# Antibody variants at the surface of CutA

The starting design is an antibody Fv that sits with loops from both its heavy chain (HC) and light chain (LC) against CutA, the divalent-cation tolerance protein of Enterobacterales. Every structure and outcome here is a computed prediction, untested by experiment.

Target sequence: MSDRPVCDVVVILCTAPDESCAQRLAKLLLEMQLAACVTLLPGAQSLYYWEGRLEQQTEVQMLIKSDISHQQALLAHLKHHHPYETPELLVLPVVGGDSDYLTWLNASLR

Starting design: VH: QVQLQESGPGLVKPSQTLSLTCSFSGFPLRRYAQRIGWIRQPSGKGLEWLAHILNSGTAYYNPSLKSRLTISKDTSKNQVSLKITSVTAADTAVYFCAHTGIDNVAFAYWGQGTLVTVSS VL: DIQMTQSTSSLSASVGDRVTITCRASQSIAFFLNWYQQKPGKAVKLLIYYADELESGVPSRFSGSGSGTDYTLTISSLQQEDFATYFCQQDLGVPYTFGQGTKLEIK

Predicted structure:
Amino acid sequence: MSDRPVCDVVVILCTAPDESCAQRLAKLLLEMQLAACVTLLPGAQSLYYWEGRLEQQTEVQMLIKSDISHQQALLAHLKHHHPYETPELLVLPVVGGDSDYLTWLNASLR
Amino acid sequence: QVQLQESGPGLVKPSQTLSLTCSFSGFPLRRYAQRIGWIRQPSGKGLEWLAHILNSGTAYYNPSLKSRLTISKDTSKNQVSLKITSVTAADTAVYFCAHTGIDNVAFAYWGQGTLVTVSS
Amino acid sequence: DIQMTQSTSSLSASVGDRVTITCRASQSIAFFLNWYQQKPGKAVKLLIYYADELESGVPSRFSGSGSGTDYTLTISSLQQEDFATYFCQQDLGVPYTFGQGTKLEIK
Repeated sequence: MSDRPVCDVVVILCTAPDESCAQRLAKLLLEMQLAACVTLLPGAQSLYYWEGRLEQQTEVQMLIKSDISHQQALLAHLKHHHPYETPELLVLPVVGGDSDYLTWLNASLR
Repeated sequence: QVQLQESGPGLVKPSQTLSLTCSFSGFPLRRYAQRIGWIRQPSGKGLEWLAHILNSGTAYYNPSLKSRLTISKDTSKNQVSLKITSVTAADTAVYFCAHTGIDNVAFAYWGQGTLVTVSS
Repeated sequence: DIQMTQSTSSLSASVGDRVTITCRASQSIAFFLNWYQQKPGKAVKLLIYYADELESGVPSRFSGSGSGTDYTLTISSLQQEDFATYFCQQDLGVPYTFGQGTKLEIK
């Protein structure tokens, strides 16, 4: 039988233009059981160049807890429903954590 | 501000290709995803989504008509076109183009529609 | 594909009535449900998106509710200009699909 990786958990970073949008995206992922938890951090300041201009915007930082097996579907749903044409979607591998929390996280995904 | 206008042939013979054009203007922020799509309505019936295209050129099609549909975009003319091949009487409908809203992906802006009749 | 069902095709009511139009999805659509109004000779108008968000410029007598597979559009005090056909539509995923429509007739 296959041995599971010790930690197959990922955190996906995604920014939303406002809290209403962030909540809609978070609820989508939770209802589809593609994420175990989504943490929303309002008040993020994003600075970047867009079409040659320096932009500064207040956004909501999303921390989305999921695993490798759900990652592809999660990213696809986020991209499809995100209001930005090129949303920030970054995958961070989790190298470890509390065993009880990681067990809960994996059990929350289908 | 946002305006959409469909144009089409009015009458098309069976087995021919139906070509539609949507001219649009007044679109806001370029950072936001814009989806321009086509929805049709046969007389006295409901609405059927056919296709939409993103700013990137990525296209999505209704699988029930997928092999017959081609959606394309000409950004220099602010136009989106739909082609439906091998038409039959079942393709007789009013054809609408529609555009998504600024803060959501729902179709917030619609043209008035153009009637296309498929008849010998 | 996600099928959308509006079981009532036609509905009659008087000015001032509270009207409720229902829509059922063949699977959960996670609040990704829109309501549109269509009048003869007019462009289709978005009323409600994301199940309960009122589109800008739409009168507050319109409201949406629901979750999972079951959604409703409510007109709290029907006005003469509300004579129209109302469509629900899911945008959880492609193909986007519409209900068959409910024609609201004013007595």

Numbering runs sequentially along each chain, not by an antibody scheme. Binder residues carry HC or LC, and all others belong to CutA.

HC R31 lies against Y48, W50 and Y84 and forms a salt bridge with E59. HC Y32 rests on P83 and Y84, while HC R31 and HC A33 make backbone-to-backbone hydrogen bonds with E85 and P83, respectively. The light chain covers helical residues R24, L28, E31, H80 and H81.

## CDR-H1 and the target loop around P83

What does HC Y32L with LC L92N do?

The predicted effect is negative, so the starting design remains the parent, the best design so far and the basis of the next trial. HC Y32 had rested on P83 and Y84, and the LC L92 backbone had bonded to H81. The variant cannot be placed reliably, leaving its contacts unknown.

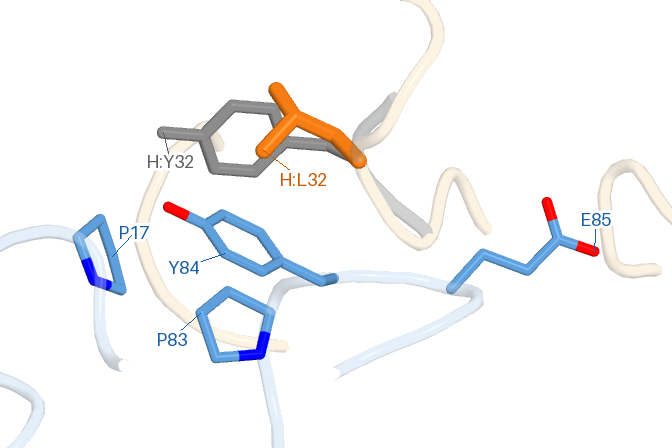
HC Y32L near P17, P83, Y84 and E85, with the old side chain gray, the new one orange and target residues blue. Here and below, any dashes link polar atoms that lie close in one sampled model; the text goes by what most predictions agree on, which may be fewer bonds.

How does HC R31V with LC G93N fare?

This pair has a negative predicted effect and yields no dependable model of the complex. LC G93 had only grazed H80, whereas HC R31 had engaged E59 and the aromatic patch of Y48, W50 and Y84. Valine lacks arginine's reach and charge, a plausible cost that this trial does not isolate.

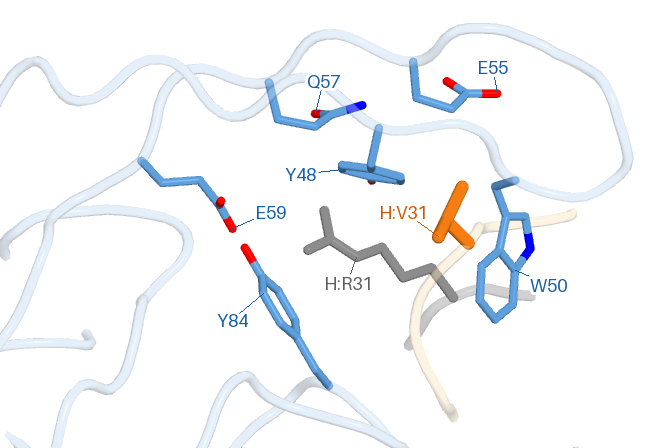
HC R31V with Y48, W50, E59 and Y84.

What comes of HC R30T/S56G?

The predicted effect is neutral, and the parent stays. HC T30 brushes W50, where arginine had no stable contact. HC G56 keeps the hydrogen bond to E85, which uses the backbone and so needs no serine side chain. Elsewhere, LC Y96 loses its hold on H80.

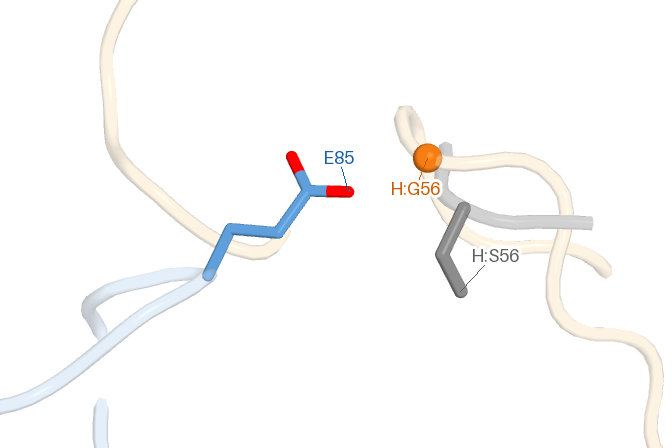
HC S56G beside E85.

What happens with HC A33K/T100N?

The predicted effect is strongly positive, and this variant becomes the parent. HC K33 keeps alanine's backbone bond to P83, lies along P83, Y84 and E85, and adds hydrogen bonds to the backbone of K79, H80 and H82. HC R35 and LC Y96 give up their bonds to H80.

Carbonyl oxygens left exposed at the end of a helix suit lysine's positively charged tip. That probably explains the gain, since neither HC T100 nor HC N100 makes steady contact with CutA, although an indirect contribution from that mutation remains possible.

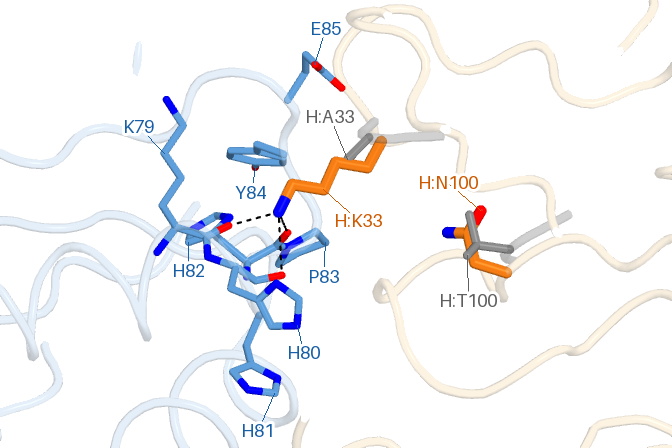
HC A33K/T100N with the target stretch from K79 to E85.

How does HC R30F/R31K compare with this parent?

Its predicted effect is negative. HC F30 trades a salt bridge with E55 and contact with the like-charged R53 for packing against Y48, W50 and E55. HC K31 retains the E59 salt bridge and gains a bond to Q57, but no longer lies against Y48 and W50. Arginine's flat guanidinium group may suit those rings better, though HC D103 also loses its salt bridge with R24.

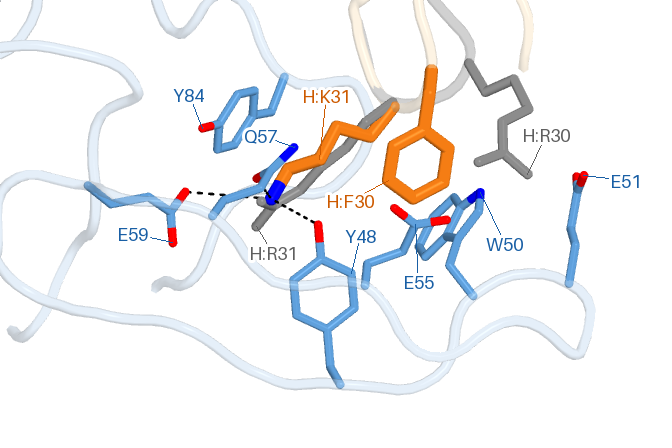
HC R30F/R31K among Y48, W50, E55, Q57, E59 and Y84.

## The R24 helix and the neighbouring P83 loop

What follows from HC D103I with LC L92T?

The effect is predicted to be negative. HC D103 had formed a salt bridge with R24, despite sitting near the like-charged D18, and isoleucine merely grazes R24. LC T92 preserves the backbone bond to H81. A hydrophobic residue may be ill suited to the charged surroundings of HC position 103, but either mutation could contribute.

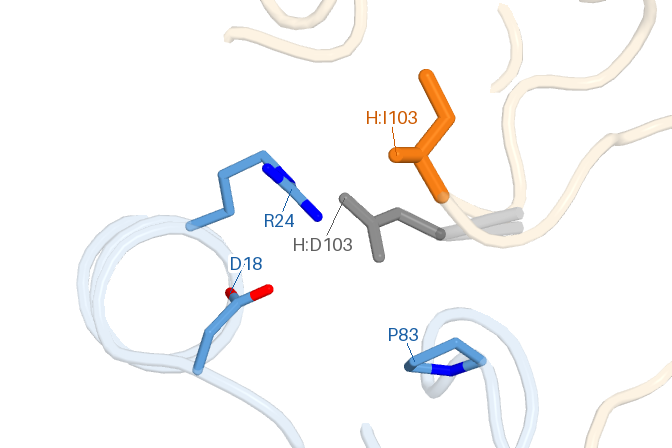
HC D103I near D18, R24 and P83.

What does HC Y32P do alongside LC Y49T/Y50R?

Together they have a strongly negative predicted effect. Proline gives up the packing of HC Y32 against P17, P83 and Y84, keeping only faint contacts. LC R50 still lies against R24 but now brings like charges together, and LC T49 loses a marginal contact with that residue. Lost packing and charge repulsion are both plausible causes.

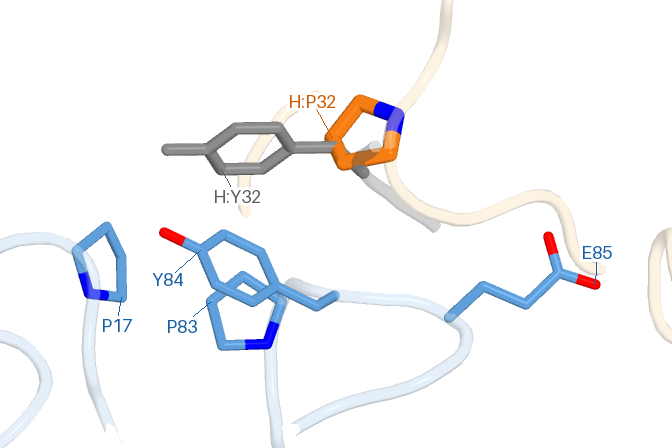
HC Y32P beside P17, P83, Y84 and E85.

How does the parent respond to HC Q34K with LC L92N?

The predicted effect is negative. HC K34 skims E85 as glutamine did, LC N92 keeps the backbone bond to H81, and LC Y50 gains a bond to the R24 backbone. These contacts do not explain the decline.

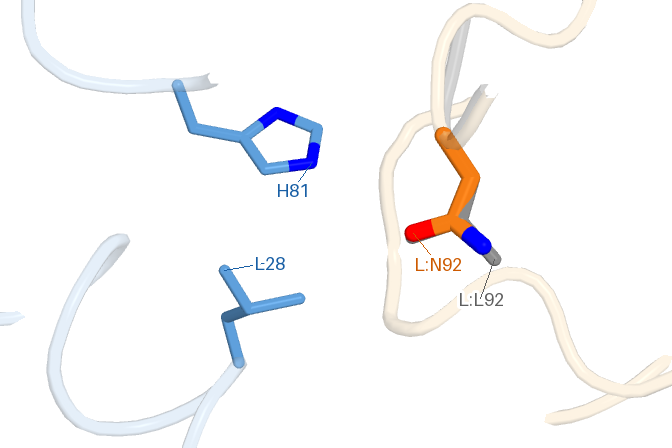
LC L92N with L28 and H81.

What about HC Y32M/K33S/Q34H?

Here the predicted effect is strongly negative. HC S33 holds the backbone bond to P83 but lacks lysine's bonds to K79, H80 and H82, presumably because it is too short. HC M32 only brushes the loop that tyrosine rested on, and HC H34 loses a faint contact with E85. The HC D103 salt bridge with R24 also disappears, so several losses coincide.

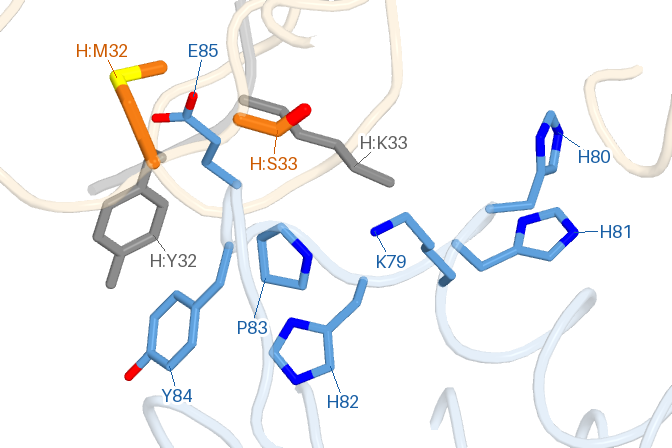
HC Y32M/K33S with P17 and the stretch from K79 to E85.

Where does HC R31N/Y32F leave the design?

It falls behind the parent, with a negative predicted effect. HC F32 reproduces tyrosine's packing against P17, P83 and Y84. HC N31 keeps only the backbone bond to E85, losing both the aromatic patch and the E59 salt bridge. The shorter, uncharged residue at HC position 31 is therefore the likelier cause.

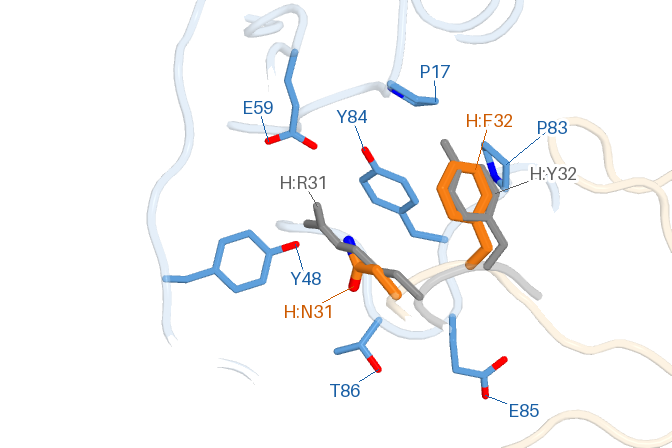
HC R31N/Y32F among P17, Y48, E59, P83, Y84 and E85.

What results from HC Y32I/D103F with LC Y50E?

The predicted effect is negative, and by a wide margin. HC I32 retains Y84 but loses P17 and P83, while HC F103 exchanges the R24 salt bridge for contact with P17. LC E50 adds a salt bridge to tyrosine's contact with R24, and LC E53 forms one too. These new charge pairs apparently cannot offset the losses, which include the bonds from HC N104 to the H80 and H82 backbone.

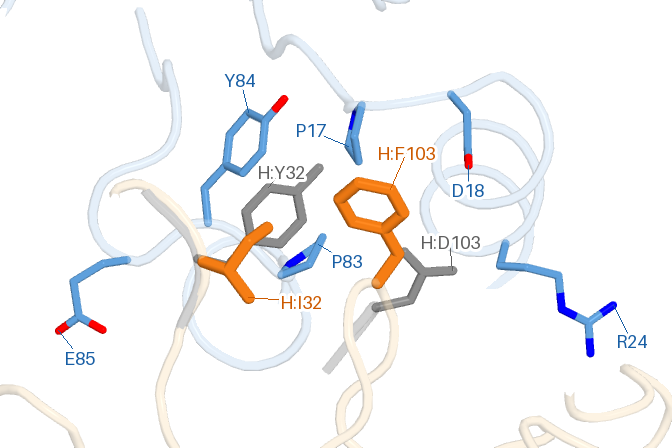
HC Y32I/D103F near P17, D18, R24, P83 and Y84.

## CDR-H1, CDR-H3 and the light-chain loops

How does HC R30P/N104Y with LC F32M turn out?

The predicted effect is positive, and all these mutations pass into the new parent. HC P30 lightly touches W50, giving up arginine's E55 salt bridge along with its closeness to the like-charged R53. HC Y104 makes no lasting contact, although asparagine had bonded to the backbone of H80, H81 and H82. LC M32 lies against L28 and H81 as phenylalanine did.

Elsewhere, HC R35 regains its bond to the H80 backbone and HC S56 bonds to E85. Proline may steady CDR-H1 or relieve repulsion, but the contacts give no clear explanation.

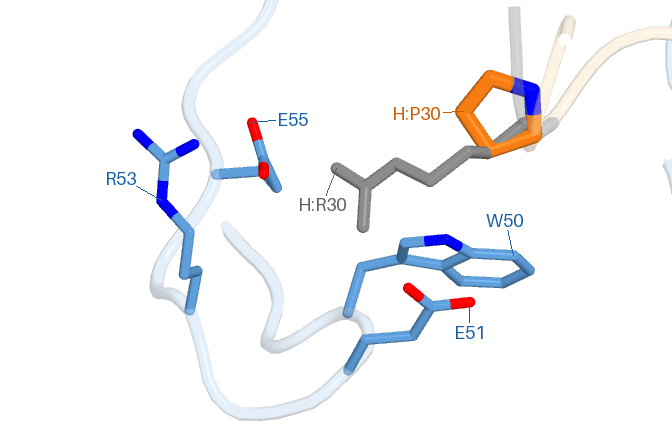
HC R30P with W50, E51, R53 and E55.

What is the effect of HC Y32M/K33Y with LC F31Y?

It is predicted to be strongly negative, and the antibody's placement becomes uncertain. In the parent, HC Y32 covers P17, P83 and Y84, HC K33 bonds to the K79 and H82 backbone, and LC F31 lies along the helix from R24 to E31. A bulky, neutral tyrosine probably cannot stand in for lysine, but there are no reliable new contacts to confirm this.

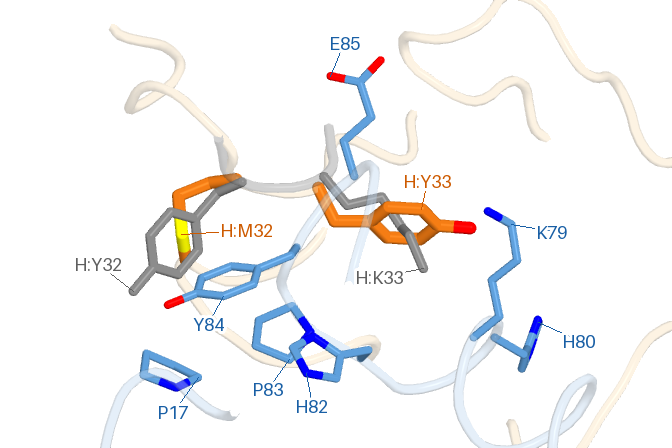
HC Y32M/K33Y near P17, K79, H80, H82, P83 and Y84.

And HC Y32N with LC Y49R?

A negative effect is predicted. HC N32 only skims P83 and Y84 and loses P17, while neither LC Y49 nor LC R49 contacts CutA consistently. Losing the broad ring of HC Y32 seems the simplest explanation, though the bond from HC R35 to H80 also goes.

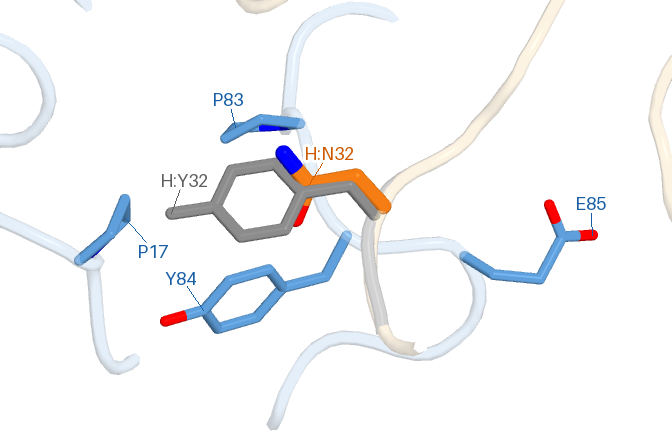
HC Y32N beside P17, P83, Y84 and E85.

What does HC Y104G with LC M32S bring?

The predicted effect is positive, and the variant takes over as parent. HC G104 grazes P83, where tyrosine had no stable contact, and LC S32 only brushes L28 and H81, which methionine had rested against. Elsewhere, HC R31 recovers W50, HC K33 recovers its bond to the H80 backbone, and LC A30 meets E31, although HC Y32 loses P17. Smaller side chains may let neighbouring residues settle more favorably.

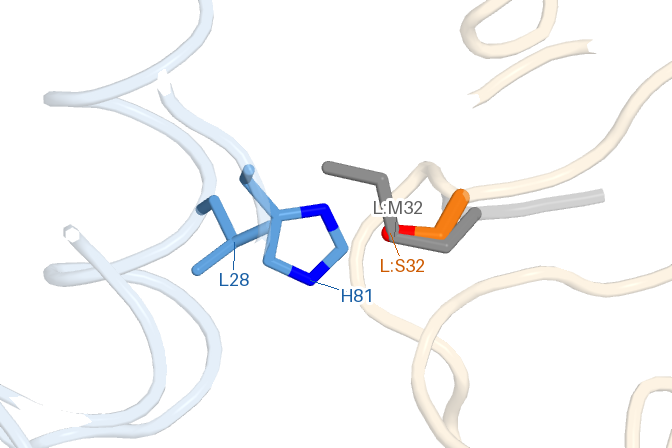
LC M32S with L28 and H81.

How does HC I102E/D103L with LC E53W compare?

The predicted effect is strongly negative, so the parent stands. LC W53 touches S20 in place of glutamate's salt bridge with R24. HC L103 makes a backbone hydrogen bond to R24, where aspartate had only faint contacts in this parent, and HC E102 grazes P83 as isoleucine did. Replacing acidic residues near R24 with hydrophobic ones plausibly leaves its charge poorly compensated.

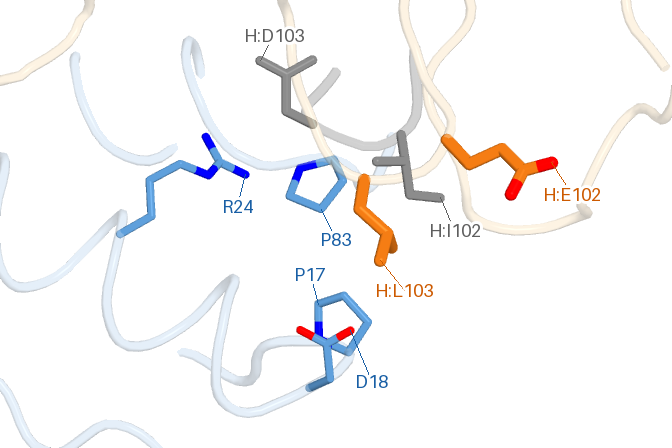
HC I102E/D103L near P17, D18, R24 and P83.

## The whole interface

The best design overall carries HC R30P/A33K/T100N/N104G and LC F32S. Relative to the start, their combined predicted effect is strongly positive, and the interface is modelled with confidence.

Final design: VH: QVQLQESGPGLVKPSQTLSLTCSFSGFPLPRYKQRIGWIRQPSGKGLEWLAHILNSGTAYYNPSLKSRLTISKDTSKNQVSLKITSVTAADTAVYFCAHNGIDGVAFAYWGQGTLVTVSS VL: DIQMTQSTSSLSASVGDRVTITCRASQSIAFSLNWYQQKPGKAVKLLIYYADELESGVPSRFSGSGSGTDYTLTISSLQQEDFATYFCQQDLGVPYTFGQGTKLEIK

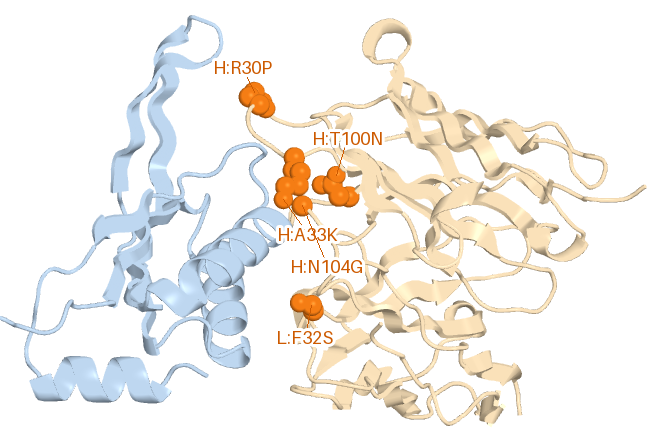
The whole final complex, with CutA pale blue, the binder pale orange and side chains that differ from the start as orange spheres.

The predictions favor an interface centred on CDR-H1, with its backbone paired to the target loop at P83 and E85. They prefer arginine at HC position 31 to span E59 and the aromatic patch, an aromatic ring at HC position 32 to cover P83 and Y84, and lysine at HC position 33 to reach the backbone of K79, H80 and H82. Because mutations come in groups, each preference is an inference.

Around this core, the favored design has proline at HC position 30 and small residues at HC position 104 and LC position 32. LC F31 and LC Y50 lie along the R24 helix, and the acidic LC E53 pairs with R24 itself. For predicted binding, avoid shortening the core CDR-H1 side chains, placing positive charge beside R24, or replacing HC D103 and LC E53 with hydrophobic residues.